# Fitting a nanobody to the helices of RteC

The site considered here, on the RteC protein from Prevotellaceae, poses a problem of mixed chemistry. Its helices present hydrocarbon side chains beside polar and charged ones. A binder has to shield the former from water without leaving the latter short of partners.

Target sequence: MSNKRDLKRTINYICSDLFAECIAASLYSGEPDQENVKALLASILNIHTNYICRISHPEPGVEKKLYFKNLIKNFNKDVSEVIDQINAMQ

Starting nanobody: QVQLQESGGGLVQAGGSLRLSCAASGRISGPYAMGWFRQAPGKEREFVAAISLVGVDTKYVDSVKGRFTISRDNSKNTVYLEMNSLKPEDTAVYYCGAARNILIDEDELRKSAYWGQGTQVTVSS

Modelled complex:
Amino acid sequence: MSNKRDLKRTINYICSDLFAECIAASLYSGEPDQENVKALLASILNIHTNYICRISHPEPGVEKKLYFKNLIKNFNKDVSEVIDQINAMQ
Amino acid sequence: QVQLQESGGGLVQAGGSLRLSCAASGRISGPYAMGWFRQAPGKEREFVAAISLVGVDTKYVDSVKGRFTISRDNSKNTVYLEMNSLKPEDTAVYYCGAARNILIDEDELRKSAYWGQGTQVTVSS
């Protein structure tokens, strides 16, 4: 997706959903590690803030097509790690 | 394990239309994209279209833009490819793929997808 506004909107939806899924997973866990849950929630918020910022303020001097291709790749990697940790709570 | 089954292929005259379906069965967990690749004889598998889990992020190869539409029914884990204004060069085996690909990344989808068996689309002149 080449439209910055649509990319931001999609990332907002994904990070909101991850945050809710993390809370839900912790509630279904018998005795969740509260420090781990807090760390995971913080990671989701940091991912959200970081990637919105990178979309809004692309690094000057880097080709835009490559910049956003790498941004998408890195976002997918970071989110996949969060999803794996959410699933591990169960 | 995810299993994908394509359907809806067939023989059609140039200018015609087909609707391909891909039903996913088995366990698909987490946000993922689904998409279509195609392979003509003697050629490499080519990206056609993909759609994200949220349904708002779509991507098409330039040669099908305006003619093909991808859509998704998440309640049934099913993806559709509506193909209009078909041309002989669209002739290929069409493969459905699914991968953990939260934002569509064509290269990662190609590398990481679970693939179906394929459905033949033949467009005669």
């Amino acid at each position: 997706m080449s439209n910055k506004r649509d990319l931001k909107r999609t990332i907002n939806y994904i990070c909101s959903d991850l945050f809710a899924e993390c809370i839900a997973a912790s509630l279904y866990s018998g005795e969740p590690d509260q420090e781990n849950v807090k760390a995971l929630l913080a990671s989701i918020l940091n991912i959200h803030t970081n990637y919105i910022c990178r979309i809004s303020h692309p690094e000057p001097g880097v080709e835009k097509k490559l910049y956003f291709k790498n941004l998408i790749k890195n976002f997918n990697k970071d989110v996949s790690e969060v999803i794996d940790q959410i699933n591990a709570m169960q | 394990q995810v299993q994908l089954q394509e359907s809806g292929g067939g023989l059609v005259q140039a200018g015609g239309s087909l609707r391909l379906s891909c039903a996913a069965s088995g366990r698909i967990s987490g946000p993922y994209a689904m998409g279509w690749f195609r392979q003509a004889p003697g050629k490499e598998r080519e990206f056609v279209a993909a759609i994200s889990l949220v349904g708002v992020d779509t991507k098409y190869v330039d040669s099908v833009k305006g003619r093909f539409t991808i859509s998704r029914d998440n309640s049934k884990n099913t993806v559709y490819l509506e193909m209009n204004s078909l041309k002989p060069e669209d002739t290929a085996v069409y493969y459905c793929g699914a991968a953990r690909n939260i934002l569509i990344d064509e290269d990662e989808l190609r590398k990481s997808a679970y693939w179906g068996q394929g459905t033949q689309v033949t467009v005669s002149s």

All structures and binding outcomes here are computational predictions, not measurements. Residues are numbered sequentially along each chain, without an antibody numbering scheme, and mutations always belong to the binder.

In the starting model, I102 and L103 of the binder's CDR3 loop cover a largely hydrophobic patch around target I14, F75 and V79. Binder R100 and D107 form salt bridges with target D84 and K69, respectively. Each variant is made from the best design so far and compared with it.

## 1. P31M/D57S/I102Q/L103N

Predicted binding is far weaker, and the starting design stays. No reliable pose emerges, so the new contacts are unknown. Previously, binder P31 in CDR1 lay against target I83, and D57 in CDR2 against target M1. Putting amides at 102 and 103 plausibly costs more, since they are expensive to bury against hydrocarbon, but the four mutations cannot be separated.

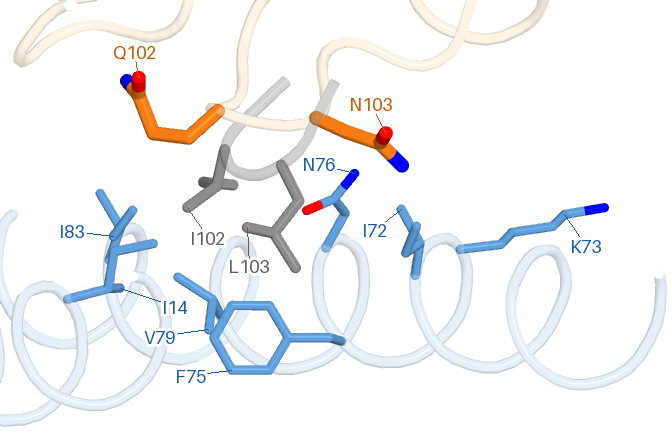
I102Q/L103N laid onto the earlier pose near target I14, F75 and V79, with old side chains gray, new ones orange and target residues blue. Each close-up shows one of several predicted models, with close polar atoms joined by dashes; only those that persist from model to model count as bonds in the text.

## 2. N101V/I102V

This variant ranks higher, and both mutations are carried forward. Binder N101 only grazed target N76, whereas V101 rests against it. V102 keeps isoleucine's contacts with target I14 and V79, adds F75 and makes a backbone hydrogen bond to N76. Binder D57 loses target M1. The paired valines may seat the loop more closely, though neither earns the credit alone.

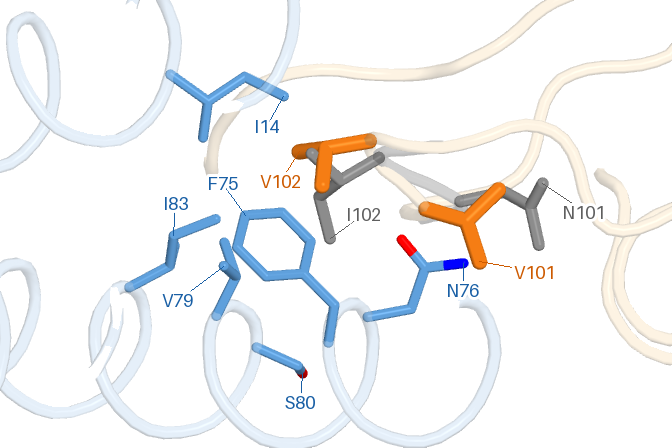
N101V/I102V beside target I14, F75, N76 and V79.

## 3. S29R/R100K/I104V/D105S

The variant ranks lower and is dropped. Binder R29 gains packing on target N87 and a hydrogen bond to Q90, while 104 and 105 remain marginal. K100 preserves the salt bridge to target D84 but loses arginine's packing on I83 and its hydrogen bond to the S80 backbone. Arginine's broad guanidinium group may therefore supply more than charge.

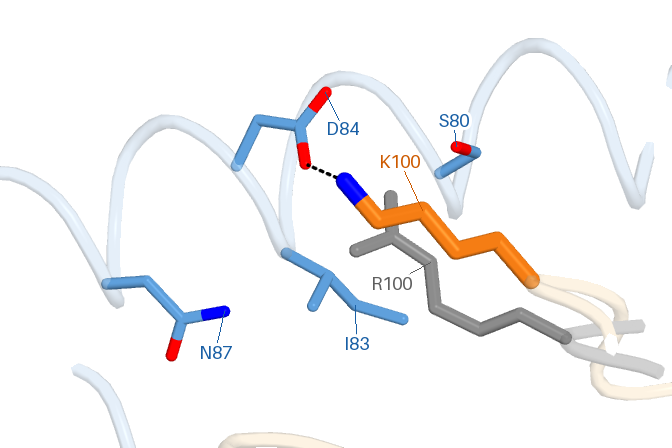
R100K with target S80, I83 and D84.

## 4. G30S/G55F

Predicted binding weakens, so neither mutation is kept. Neither glycine had a steady target contact. Now the binder adopts a different pose, with S30 in CDR1 brushing target Y13 and F55 in CDR2 lying against target M1, L7, T10 and I72. The ring finds a mostly nonpolar surface, but the new arrangement as a whole appears less favorable.

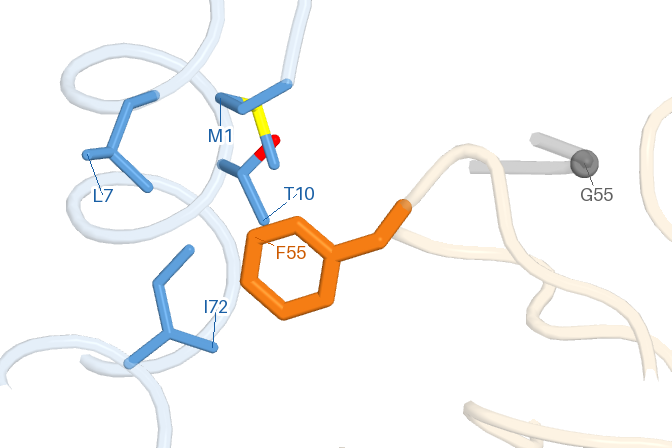
G55F near target M1, L7, T10 and I72, with the old binder laid onto the new pose.

## 5. P31V/V102L/L103S/D107W

Here the design ranks far lower and is discarded. With no dependable pose, we can reason only from the old contacts. Serine is too small and polar to replace binder L103 against target L7, I11, I72 and F75, and tryptophan cannot reproduce D107's salt bridge to target K69. Either could contribute, as could the changes at 31 and 102.

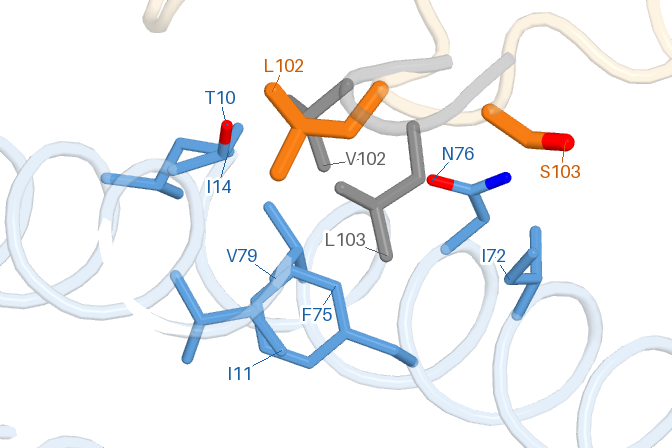
V102L/L103S laid onto the earlier pose near target I11, I14, I72 and F75.

## 6. I28T/G55F

Predicted binding is weaker, and the pair is set aside. Binder position 28 in CDR1 has no steady contact as either residue. F55 settles on target L7, T10 and I72 in a changed pose, much as in variant 4. Binder L103 covers those same residues in the best design so far, so the ring may compete with it.

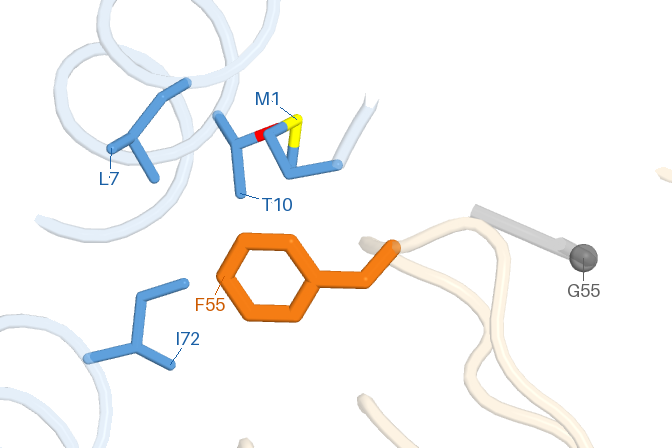
G55F beside target L7, T10 and I72, with the old binder laid onto the new pose.

## 7. P31V/V102D

This pair ranks far lower and is not retained. The complex cannot be modelled with confidence. Binder V102 lay among target I14, F75 and V79, where a carboxylate would shed water without finding a countercharge. That is a likely cause, although P31V also replaces the residue touching target I83.

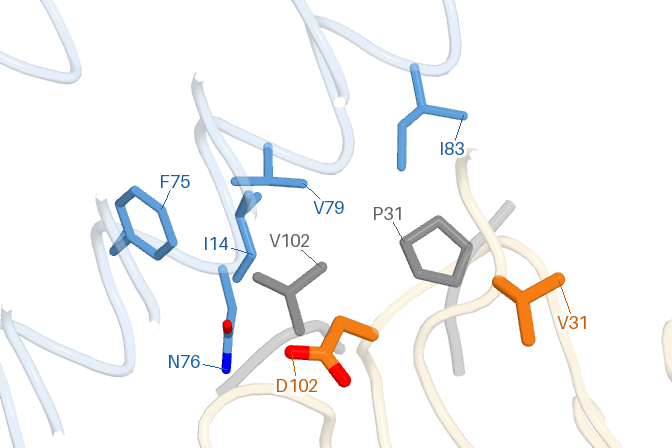
P31V/V102D laid onto the earlier pose near target I14, F75, V79 and I83.

## 8. V102L/D105E

The result is weaker predicted binding, so variant 2 stands. Binder L102 keeps its backbone bond to target N76 but trades F75 for I83. E105 packs against target K69 and I72, where aspartate made only glancing contact, and binder E108 gains a hydrogen bond to target N76. These gains leave the decline unexplained, though leucine may fit less snugly than valine.

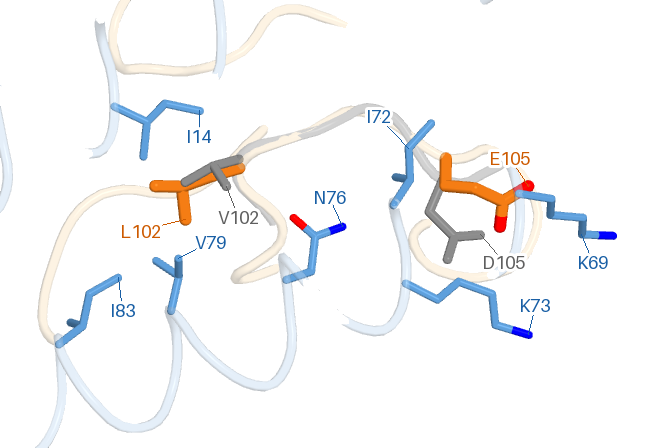
V102L/D105E with target I14, K69, I72, V79 and I83.

## 9. I28T/S52G/V54H/G55F

This combination ranks higher, and all four mutations join the best design so far. In CDR2, H54 keeps valine's contact with target Y13 but gives up T10. T28, G52 and F55 have no steady target contact. Elsewhere, binder Y32 replaces P31 against target I83, D57 reaches target T10 and L103 regains target I14.

The benefit may be indirect, perhaps through the shape of CDR2. I28T/G55F ranked lower without the other two mutations, so its effect evidently depends on its neighbors.

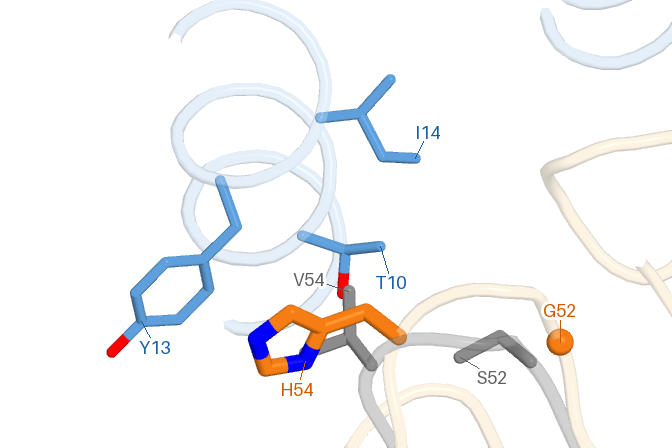
S52G/V54H near target T10, Y13 and I14.

## 10. G30S/V56R

Predicted binding becomes far weaker, and variant 9 remains. Binder V56 in CDR2 skimmed target R9 and T10, but neither R56 nor S30 holds a steady contact. The pose shifts, separating binder D57 from target T10, V101 from N76 and V102 from F75. Any harm seems to act through the binder's overall placement.

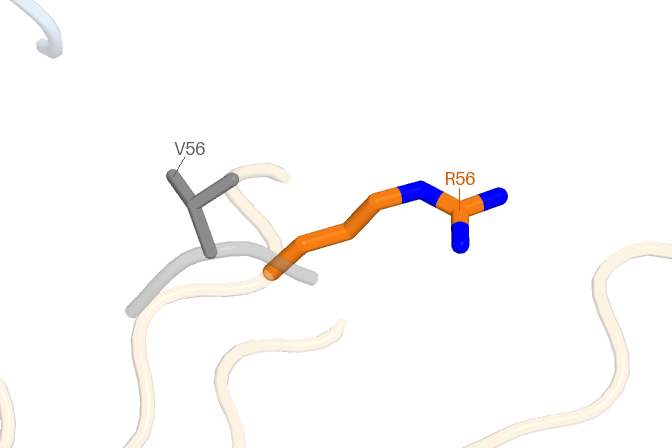
V56R with the old binder laid onto the new pose and no target residue close enough to draw.

## 11. V56R/K111G

The variant ranks far lower and is left behind. R56 again has no steady partner, and neither residue at CDR3 position 111 engages the target. Binder E108 gains target K73, while H54 loses target Y13, D57 loses T10 and V101 loses N76. Glycine might loosen CDR3, but the contacts do not identify the responsible mutation.

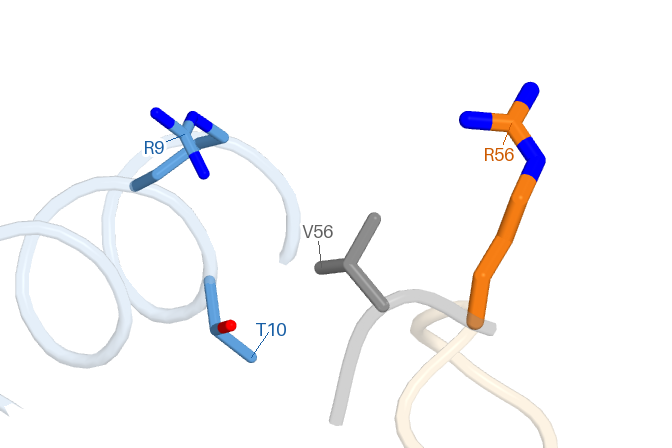
V56R near target R9 and T10.

## 12. H54G/D107P

With these mutations, predicted binding is much weaker, and neither survives. G54 only grazes target Y13, against which histidine packed. P107 forfeits the salt bridge to target K69, and the bridge that binder D105 makes to target K73 in variant 9 also disappears. Binder P31 replaces Y32 on target I83. Lost ring packing, lost charge pairing and proline's backbone restriction could all contribute.

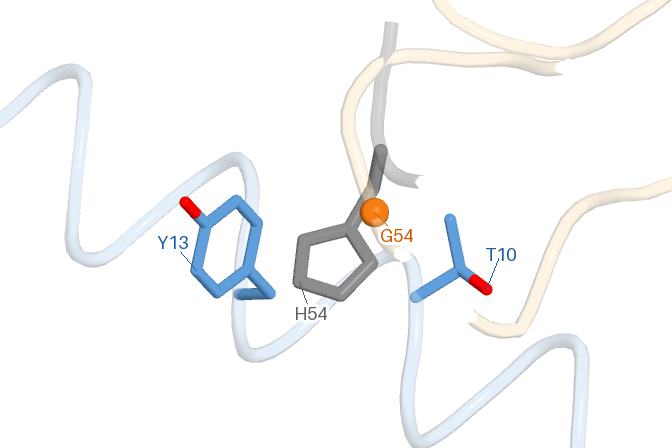
H54G beside target T10 and Y13.

## 13. S29Q/V56I/L103I/D105G

This design ranks far lower and is rejected. Binder Q29 gains a hydrogen bond to target N87, and I56 packs on target R9. However, I103 misses target L7, G105 cannot bridge to K73, and binder V101 and V102 lose target N76 packing and F75, respectively. Isoleucine branches closer to the backbone than leucine, so it may fit differently despite similar hydrophobicity.

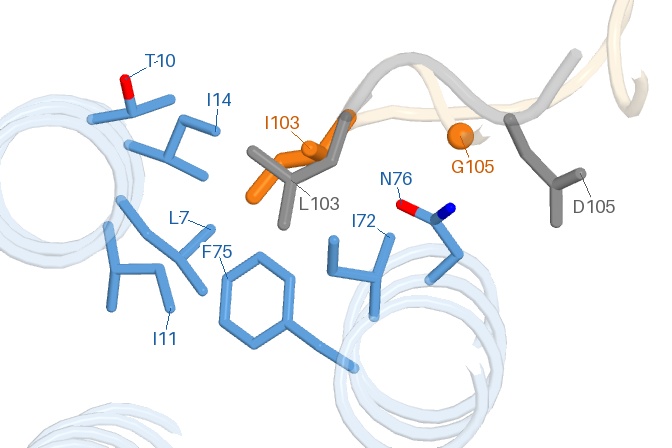
L103I/D105G among target L7, I11, I14, I72 and F75.

## 14. Y32F/V102G/I104G/E108H

Predicted binding is far weaker, leaving variant 9 in place. In a shifted pose, G102 merely brushes target I14 and N76, F32 loses target I83, and binder L103 loses target I14. Positions 104 and 108 make only slight contact before and after. Removing valine probably leaves the patch poorly filled, and two glycines may make CDR3 costlier to order.

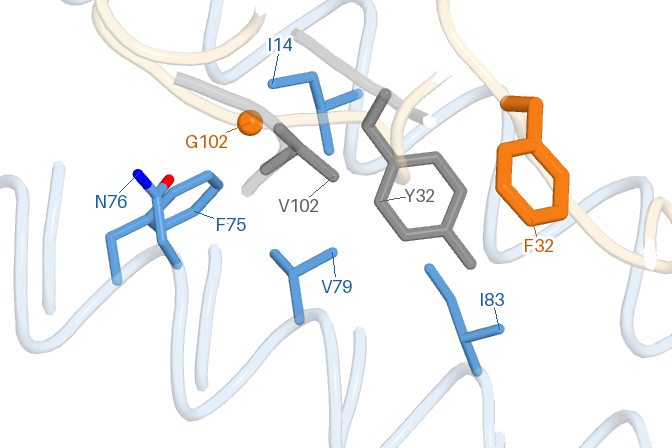
Y32F/V102G near target I14, F75, V79 and I83.

## 15. S29L/V56I/L103F/D105E

The variant ranks lower and is not adopted. Binder L29 gains target L18, E21 and I83, while F103 keeps most of leucine's partners but misses target I14. The pose shifts, I56 and E105 lack steady contacts, and the salt bridges to target K69 and K73 vanish. New packing, even with a hydrogen bond from binder Y32 to target D17, apparently fails to compensate.

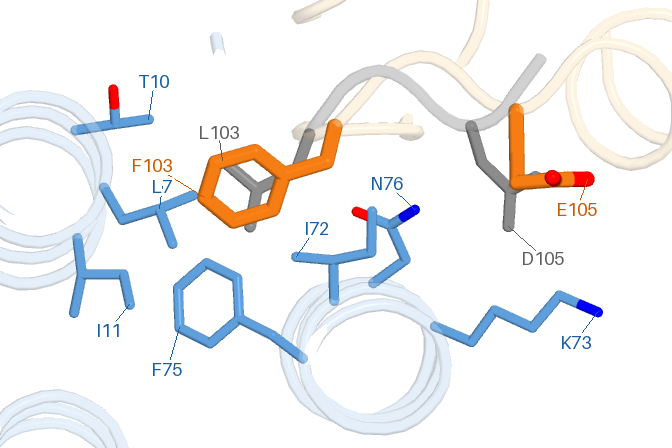
L103F/D105E with target L7, I11, I72, K73 and F75.

## 16. P31I/V56R

Predicted binding is stronger, and both mutations are kept. Neither I31 nor R56 touches the target steadily, but the pose shifts. Binder H54 leaves target Y13 to hydrogen-bond with E21, and Y32 gains packing on target S80 and a hydrogen bond to D84. Binder D57 and V101 lose their packing on target T10 and N76.

V56R also appeared in two much lower-ranked variants, so its partner matters. Replacing proline may free CDR1 to support a pose in which the polar rings meet target carboxylates.

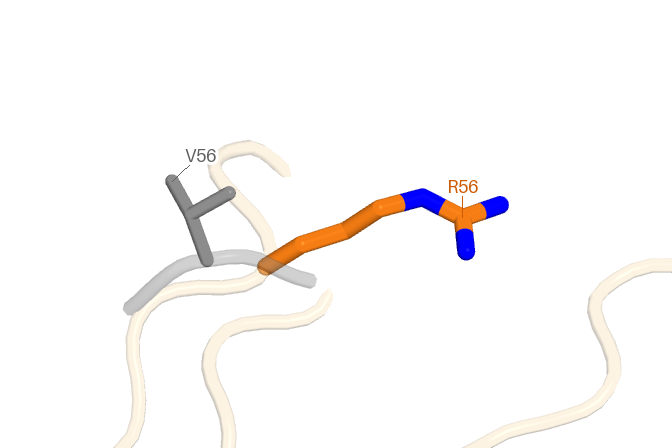
V56R, shown with the old binder laid onto the new pose and no target residue within drawing range.

## What the target wants

Variant 16 is the best overall and ranks far higher than the start, with a confidently predicted interface. It carries I28T/P31I/S52G/V54H/G55F/V56R/N101V/I102V.

Final sequence: QVQLQESGGGLVQAGGSLRLSCAASGRTSGIYAMGWFRQAPGKEREFVAAIGLHFRDTKYVDSVKGRFTISRDNSKNTVYLEMNSLKPEDTAVYYCGAARVVLIDEDELRKSAYWGQGTQVTVSS

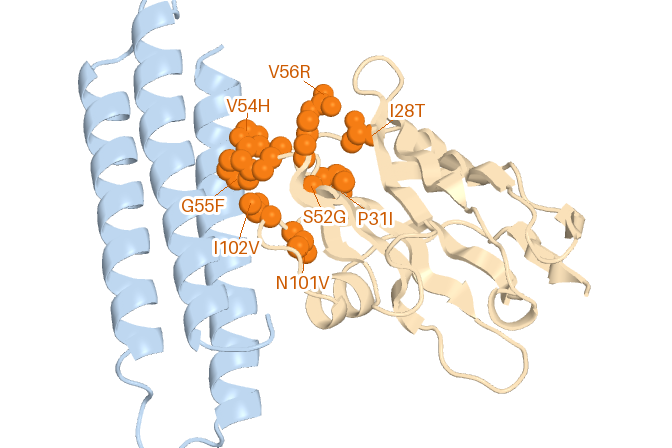
The final complex, with the target pale blue, the binder pale orange and side chains that differ from the start as orange spheres.

The predictions favor a hydrophobic center made by binder V102 and L103. In the final model, V102 covers target I14, V79 and I83, L103 covers target M1, T10, I14 and F75, and both hydrogen-bond through their backbones to target N76. Binder F55 extends the packing to target I14, D17 and L18.

Around this center, the predictions favor side chains that both pack and offer a polar partner to acidic residues: binder R100 and Y32 for target D84, and H54 for target E21. Binder D105 and E108 rest against target I72 and K73. Binder K111 lies near target K69, a possible repulsion that remains.

The predictions argue against polar or tiny residues at 102 and 103, and variants that remove the acid at 105 or 107 also rank lower. Even conservative swaps, such as lysine at 100 or isoleucine at 103, warrant caution. Because all these mutations came in combinations, such preferences remain inferences, and each needs judging together with its neighbors and the resulting pose.